A binder for this site on dihydrofolate reductase from Verrucomicrobiota had to reconcile several kinds of chemistry. A loop tryptophan and a scattering of aliphatic side chains lay among arginines, glutamates and glycine-containing loops, so covering the nonpolar surface risked burying charges and backbone groups without partners.

The target sequence was: MKAIVAIAENRIIGYRGGIPWKLPEDLRFFREITWGTTVIMGRKTYDSIGHPLPGRLNVVLTRKRFKAAGDGVLCFSDLKAAVRLCKQAEKKGGREVFVVGGACIYQALLPFCSEILITHVKGYDSLEGDTFFPPFEKEFSTKAFIRENRQMRIIRYLRGACQR

The starting binder, a nanobody of 118 residues, was: QVQLQESGGGLVQPGGSLRLSCIASGRTSSIFAMGWFRQVPGKERTFVSGILFGFRLTYYVNSVKGRFTISRDRAKNTVYLQMNSLKPEDTAVYYCAAKDRRDLGLYWGQGTQVTVSS

Computed backbone of the complex, before any changes:
């Protein structure tokens, strides 16, 4: 299981239910990385996207009954059941699983992640935020560079050698 | 590496049918998903249909549900897109895509033109 996220300074991932940056190259990266995989998200994140992500199995964690029907959408109220599905998917063909937000879902599922794909957004050093990605640097101390442009830098974070 | 070769495009009348094929070659043992995207000039590629190998799950964009069927021939490393009841808005270059466990990105074919016109 992996997490994928775009963050600004101080691990900001949102403000008042939105994000102030527009990064077309990050959206293309996100699609290419997650296409053909399972994506896990909270109900608020799913509603914010407004539709199931095409070509992916959309797993939505919610305690409430969820009637947005569509191909490729599964709903779970039980975190353990969702994690079991993800482990089964990885075993049966290397079908990767990505945690795609929001903040509560990242917090709950980060302990199950082996790595984080982080887009570090440039130019938002004074941004006010109310939604944050969990602290990760202590446990995910090994870095691998992926790509960079004037607006962003993408880094793969893996658990350090002294972890598991 | 993985190489993808599309075939089966062409010119058809509205209401007609075409069957697209995509053959995967090279190091194919770790491919876990294949599918089809399409591109109209001046726009980005958009998802059409996909198949996930592990659970044999199939996906379709809403505009093609009930008209298009994706299938896989494991023995030939081939994925098909049967396109029925074709409409002028289905006119595009169709690209095969594959997802490999070893790589972060997608592999792409060179594309095949589908034209639906009277």
């Amino acid at each position: 299981m992996k997490a994928i996220v775009a963050i600004a300074e101080n691990r900001i991932i949102g403000y008042r239910g939105g994000i102030p940056w527009k990064l077309p190259e990050d959206l293309r990266f996100f699609r290419e990385i997650t296409w053909g995989t399972t994506v896990i998200m909270g109900r608020k994140t799913y509603d914010s996207i407004g539709h199931p992500l095409p070509g992916r199995l959309n797993v939505v964690l919610t305690r409430k009954r969820f009637k947005a029907a569509g191909d490729g959408v599964l709903c779970f109220s039980d975190l353990k059941a969702a994690v079991r599905l993800c482990k089964q998917a990885e075993k049966k063909g290397g079908r990767e699983v990505f945690v795609v937000g929001g903040a509560c879902i990242y917090q709950a599922l980060l302990p199950f992640c082996s790595e984080i794909l982080i887009t570090h957004v440039k130019g938002y050093d004074s941004l006010e935020g109310d939604t944050f990605f969990p602290p990760f640097e202590k446990e995910f101390s090994t870095k691998a560079f992926i790509r960079e442009n004037r607006q962003m830098r993408i880094i793969r974070y893996l658990r350090g050698a002294c972890q598991r | 590496q993985v190489q993808l070769q599309e075939s089966g495009g062409g010119l058809v009348q509205p209401g007609g049918s075409l069957r697209l094929s995509c053959i995967a070659s090279g190091r194919t043992s770790s491919i876990f998903a294949m599918g089809w995207f399409r591109q109209v000039p001046g726009k980005e590629r958009t998802f059409v249909s996909g198949i996930l190998f592990g659970f044999r799950l199939t996906y379709y964009v809403n505009s093609v549900k009930g008209r298009f069927t994706i299938s896989r021939d494991r023995a030939k490393n081939t994925v098909y897109l049967q396109m029925n009841s074709l409409k002028p808005e289905d006119t595009a270059v169709y690209y095969c895509a594959a997802k490999d466990r070893r790589d972060l990105g997608l592999y792409w074919g060179q594309g095949t033109q589908v034209t639906v016109s009277s």

Numbering runs sequentially along each chain and follows no antibody scheme. All structures and binding effects described here were computed, and none was measured experimentally.

## Step 1: Position 106

The substitution L to D at position 106, in CDR3, was predicted to impair binding. The leucine had rested against the target's E32 and W35, whereas the aspartate variant could not be placed reliably. A carboxylate was probably a poor neighbour for a glutamate and an indole ring. The starting design remained the running best.

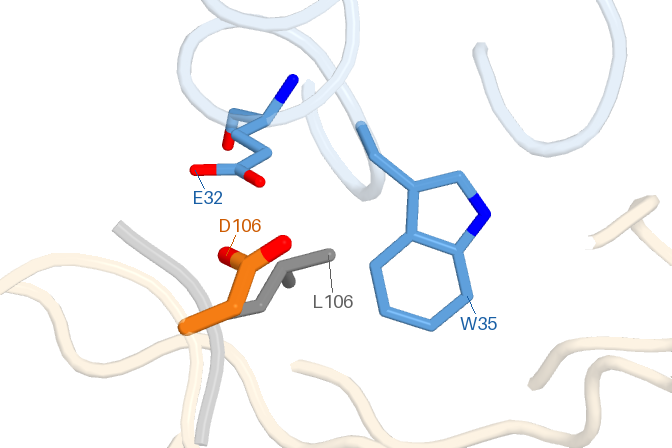
L to D at position 106, laid onto the earlier pose, with the old side chain in gray, the new one in orange and target E32 and W35 in blue. Throughout, dashed lines are the polar contacts of just the one model drawn; the description keeps to bonds found in a majority of the models.

## Step 2: Positions 34 and 106

M to W at position 34 in CDR1, together with L to P at position 106, gave a better predicted binder, and both were carried forward. Proline kept the contacts with target E32 and W35, consistent with a preference for nonpolar residues there. Residue 34 only grazed target W35 before and after.

Elsewhere, binder K99 gained a hydrogen bond to the backbone of target W35, and binder L104 and W108 reached target I146 and E32, respectively. Binder F32 loosened from target T37 and R95. Neither substitution could be credited alone.

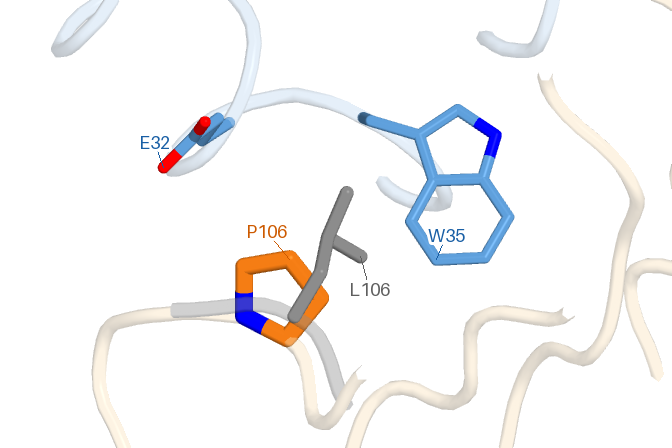
L to P at position 106, beside target E32 and W35.

## Step 3: Positions 32, 52 and 55

F to Y at position 32 in CDR1 was combined with L to E at position 52 and F to W at position 55 in CDR2. The variant came out ahead in the prediction and became the running best.

Where F32 had only brushed the surface, Y32 settled against target T37, G94, R95 and E96. Residue 52 exchanged contact with target G36 for packing and a salt bridge with target R95. F55 had lacked a consistent partner in the preceding design, but W55 lay on the target's helical L85 and A89. Charge pairing and broader aromatic packing were both plausible contributors, although their shares could not be separated. Binder W108 lost its contact with target E32.

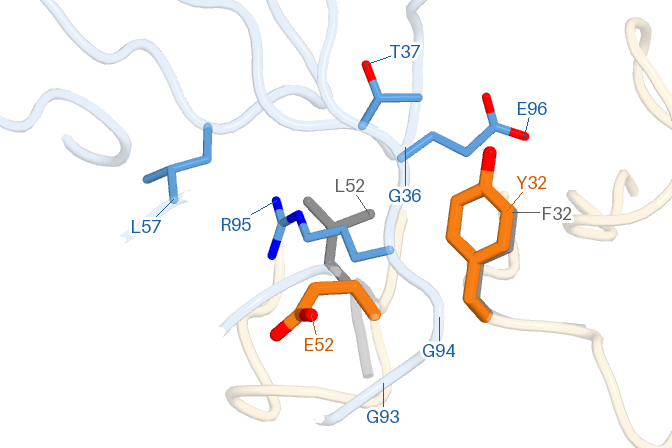
F to Y at position 32 and L to E at position 52, with target residues including T37, G94, R95 and E96.

## Step 4: Positions 35 and 105

G to M at position 35 in CDR1 and G to I at position 105 in CDR3 were together predicted to be strongly deleterious, and were dropped. The methionine packed against target W35, which the glycine had hardly reached, but binder A97 and P106 lost their contacts with that ring. It may have displaced existing packing. Residue 105 stayed at the margin of the interface, though losing either glycine could also have restricted the backbone.

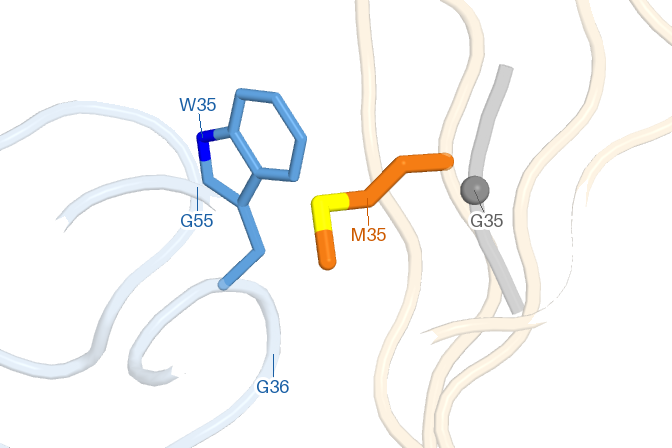
G to M at position 35, near target W35, G36 and G55.

## Step 5: Positions 34, 52 and 99

The next variant carried W to I at position 34, E to Y at position 52 and, in CDR3, K to F at position 99. It was a far poorer predicted binder and was set aside. No dependable binding geometry emerged, so only the old contacts offered clues. E52 had paired with target R95, while K99 had lain against target W35 and hydrogen-bonded to the backbone of target E32 and I33. Tyrosine lacked the charge and phenylalanine the side-chain donor, which could account for the loss.

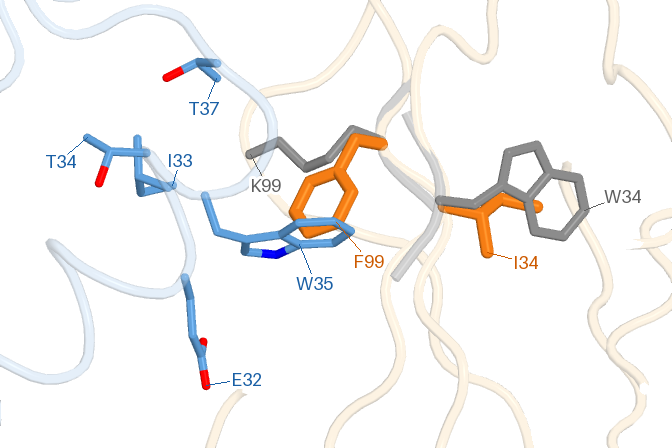
K to F at position 99 and W to I at position 34, laid onto the earlier pose near target E32, I33 and W35.

## Step 6: Position 34

On its own, W to L at position 34 was predicted to improve binding, and leucine entered the running best. Both side chains made only glancing contact with target W35. Binder A33 gained packing on that ring while P106 lost it. These contacts did not clearly explain the gain; the smaller residue may have fitted the nanobody's own structure better.

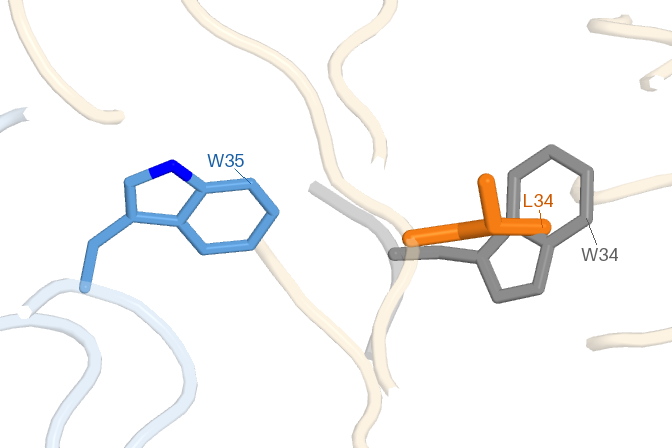
W to L at position 34, with target W35.

## Step 7: Positions 59, 98 and 104

Y to A at position 59 in CDR2, with A to V at position 98 and L to F at position 104 in CDR3, came out behind in the prediction. None was kept.

Y59 had covered target G55 and R56 and hydrogen-bonded to target R95, whereas alanine met only target P54. V98 found no lasting partner. F104 retained the leucine's contacts with target L117, I146 and R156 and added I33. In the binder's framework, F47 shifted from target P54 to R31 and W35, and E44 lost its salt bridges to target R28 and R31. The polar losses may have outweighed the added packing.

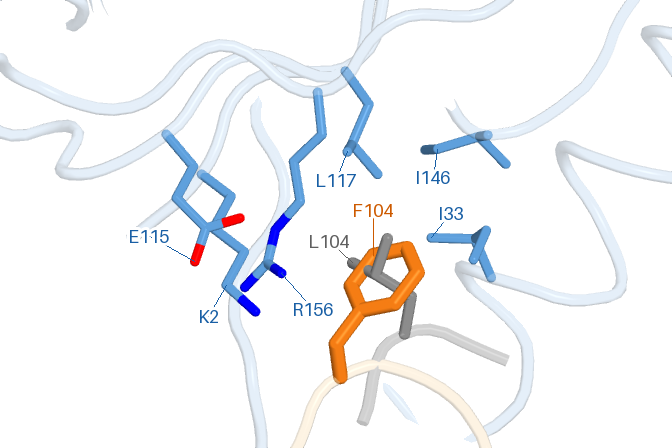
L to F at position 104, among target I33, L117, I146 and R156.

## Step 8: Position 104

L to G at position 104 was far inferior by the score, so the leucine stayed. Its packing on target L117, I146 and R156 disappeared, leaving faint contact with target I33 and E96. As the only substitution, it suggested that covering this largely nonpolar patch mattered, although glycine's flexibility could have added to the cost.

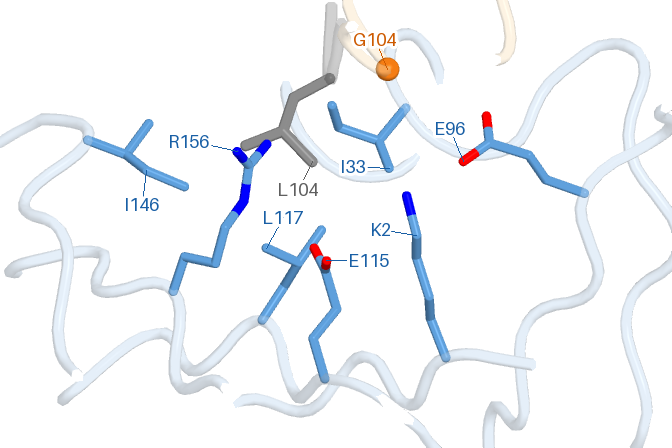
L to G at position 104, with target I33, E96, L117, I146 and R156.

## Step 9: Position 104 again

L to W at position 104 was predicted to impair binding severely, and the running best was unchanged. The indole kept target L117 and I146 and reached F29 and I33, but gave up R156. Contacts alone did not explain so large a drop. Taken with the glycine result, it pointed to a need for a side chain of about leucine's size and shape.

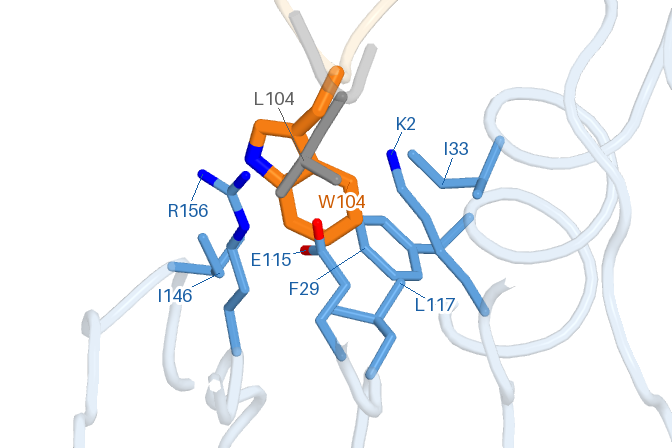
L to W at position 104, with target F29, I33, L117, I146 and R156.

## Step 10: Positions 34, 55 and 105

Combining L to Y at position 34, W to I at position 55 and G to V at position 105 produced a much poorer predicted binder, which was discarded. W55 had by then spread across target L85, Q88, A89 and K92; isoleucine left that helix and met target L57 instead. Residues 34 and 105 remained peripheral, while binder Y32 lost a hydrogen bond to target E96 and binder A33 came away from target W35. Uncovering the helix was a likely cause, but it was not tested separately.

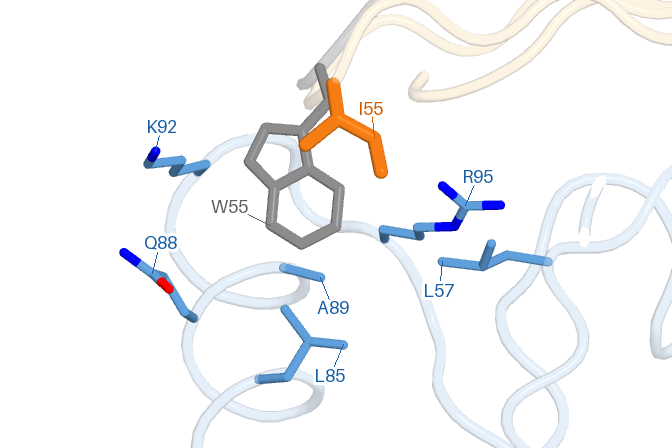
W to I at position 55, with target L57, L85, Q88, A89 and K92.

## Step 11: Positions 34 and 59

L to M at position 34 and Y to W at position 59 were jointly predicted to be beneficial, giving a new running best. The tryptophan kept the contacts with target G55 and R56, added G36, and traded the tyrosine's hydrogen bond to target R95 for one to the backbone of R56. Glycines leave the main chain accessible, which probably suited a flat ring bearing an NH donor.

Methionine, the original residue at 34, still only skimmed target W35, and binder A33 lost its packing there. The contacts pointed toward W59, but a contribution from methionine could not be excluded.

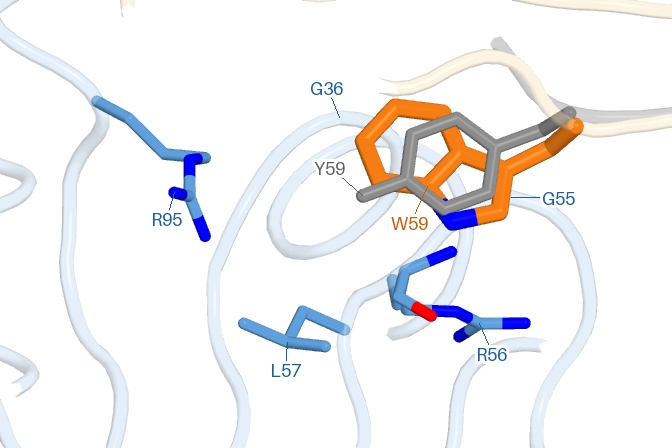
Y to W at position 59, beside target G36, G55, R56 and R95.

## Step 12: Positions 32, 35 and 104

With Y to W at position 32, G to Y at position 35 and L to H at position 104, the design came out far behind in the prediction and was not retained. Its placement on the target was uncertain. Y32 had fitted against target T37 and G94 through E96, with a hydrogen bond to E96, and L104 had covered target I33, L117 and I146. Disturbing either arrangement, or crowding target W35 with the new tyrosine, could have been responsible.

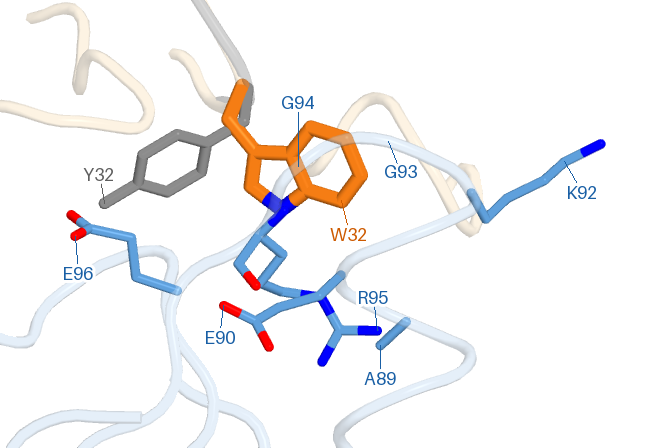
Y to W at position 32, laid onto the earlier pose near target G93, G94, R95 and E96.

## Step 13: Positions 34, 99 and 101

M to S at position 34, K to R at position 99 and R to E at position 101 in CDR3 were predicted to impair binding greatly, and none was adopted. R99 preserved the hydrogen bonds to the backbone of target E32 and I33, extended its packing and formed a salt bridge with target E96. E101 still touched target G94 but lacked the arginine's hydrogen bond to its backbone, and S34 remained marginal.

Binder Y32, L104 and P106 lost contact with target T37, I146 and E32, respectively. The new salt bridge apparently did not offset these scattered losses.

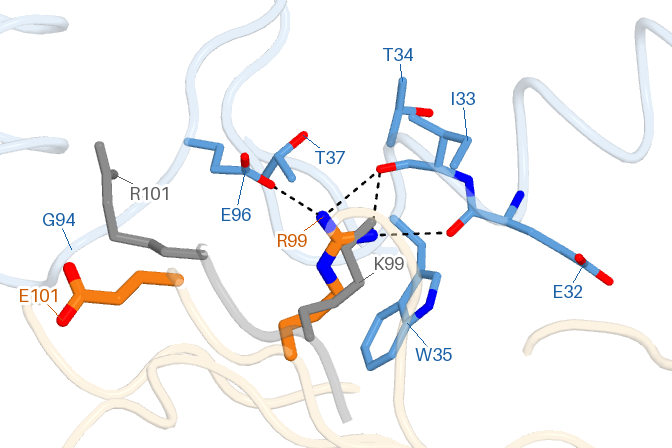
K to R at position 99 and R to E at position 101, with target E32, I33, W35, G94 and E96.

## Step 14: Positions 35, 52 and 101

A variant with G to A at position 35, E to D at position 52 and R to H at position 101 was markedly inferior by the score, leaving the running best in place. A35 packed against target W35, and D52 maintained the salt bridge to target R95. H101 lost the backbone hydrogen bond to target G94 and scarcely reached it. Binder W55 also lost target Q88, and binder L57 parted from target L57. The shorter acid might have shifted CDR2, but any of the substitutions could have contributed.

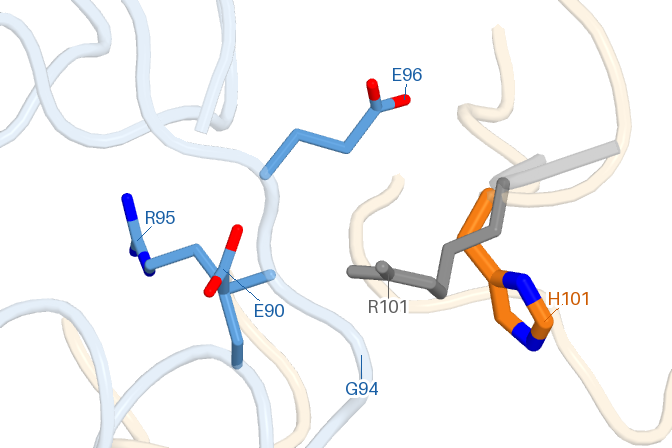
R to H at position 101, near target E90, G94, R95 and E96.

## Step 15: Position 35

G to E at position 35 was predicted to be highly deleterious and was rejected. The glycine had sat just within reach of target W35, and with glutamate the model settled on no reliable complex. Every variant replacing this glycine had fared much worse, suggesting a shortage of room, although only glutamate was tested alone and its charge may have added a penalty.

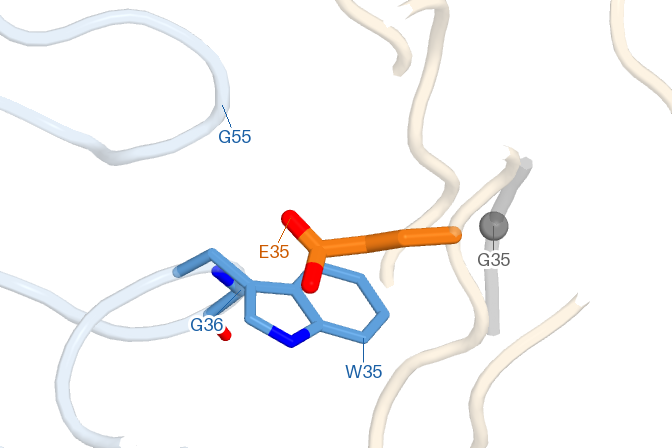
G to E at position 35, laid onto the earlier pose beside target W35, G36 and G55.

## The resulting design

The best design overall came from step 11. It was a far better predicted binder than the start, with a confidently modelled interface, and differed from it by Y32, E52, W55, W59 and P106.

Its sequence was: QVQLQESGGGLVQPGGSLRLSCIASGRTSSIYAMGWFRQVPGKERTFVSGIEFGWRLTWYVNSVKGRFTISRDRAKNTVYLQMNSLKPEDTAVYYCAAKDRRDLGPYWGQGTQVTVSS

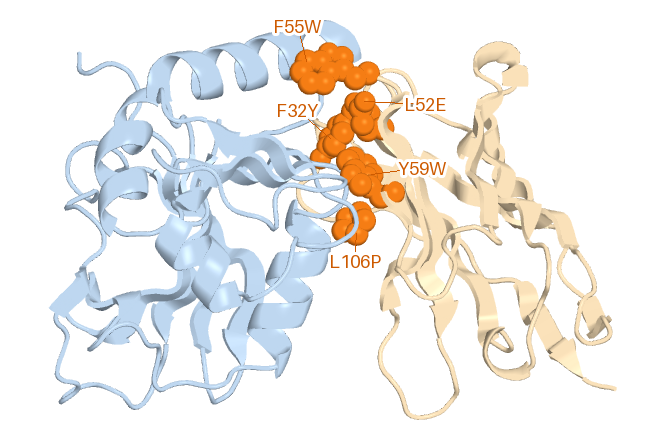
The whole final complex, with the target in pale blue, the binder in pale orange and the side chains that differ from the start as orange spheres.

## What this target wanted

The predictions favored aromatic residues on the target's loops and helix: tyrosine at 32 against target G94 through E96, tryptophan at 55 along target L85 to K92, and tryptophan at 59 over target G36, G55 and R56. Each arrived with other substitutions, so its individual value remained an inference. The favored polar groups had definite partners. Binder E52 and framework E44 paired with target R95 and R28, while binder K99 and R101 donated hydrogen bonds to the target backbone at E32, I33 and G94.

Around target W35, the preferred arrangement used binder F37, A97 and K99 for packing and kept glycine at binder position 35. The predictions also favored leucine at 104 for the patch formed by target I33, L117 and I146, a nonpolar residue such as proline at 106, and leucine or methionine at 34. They argued against acids at binder positions 35 and 106, against either removing the side chain at 104 or enlarging it to tryptophan, and against gaining new contacts at the expense of an arrangement that already fitted.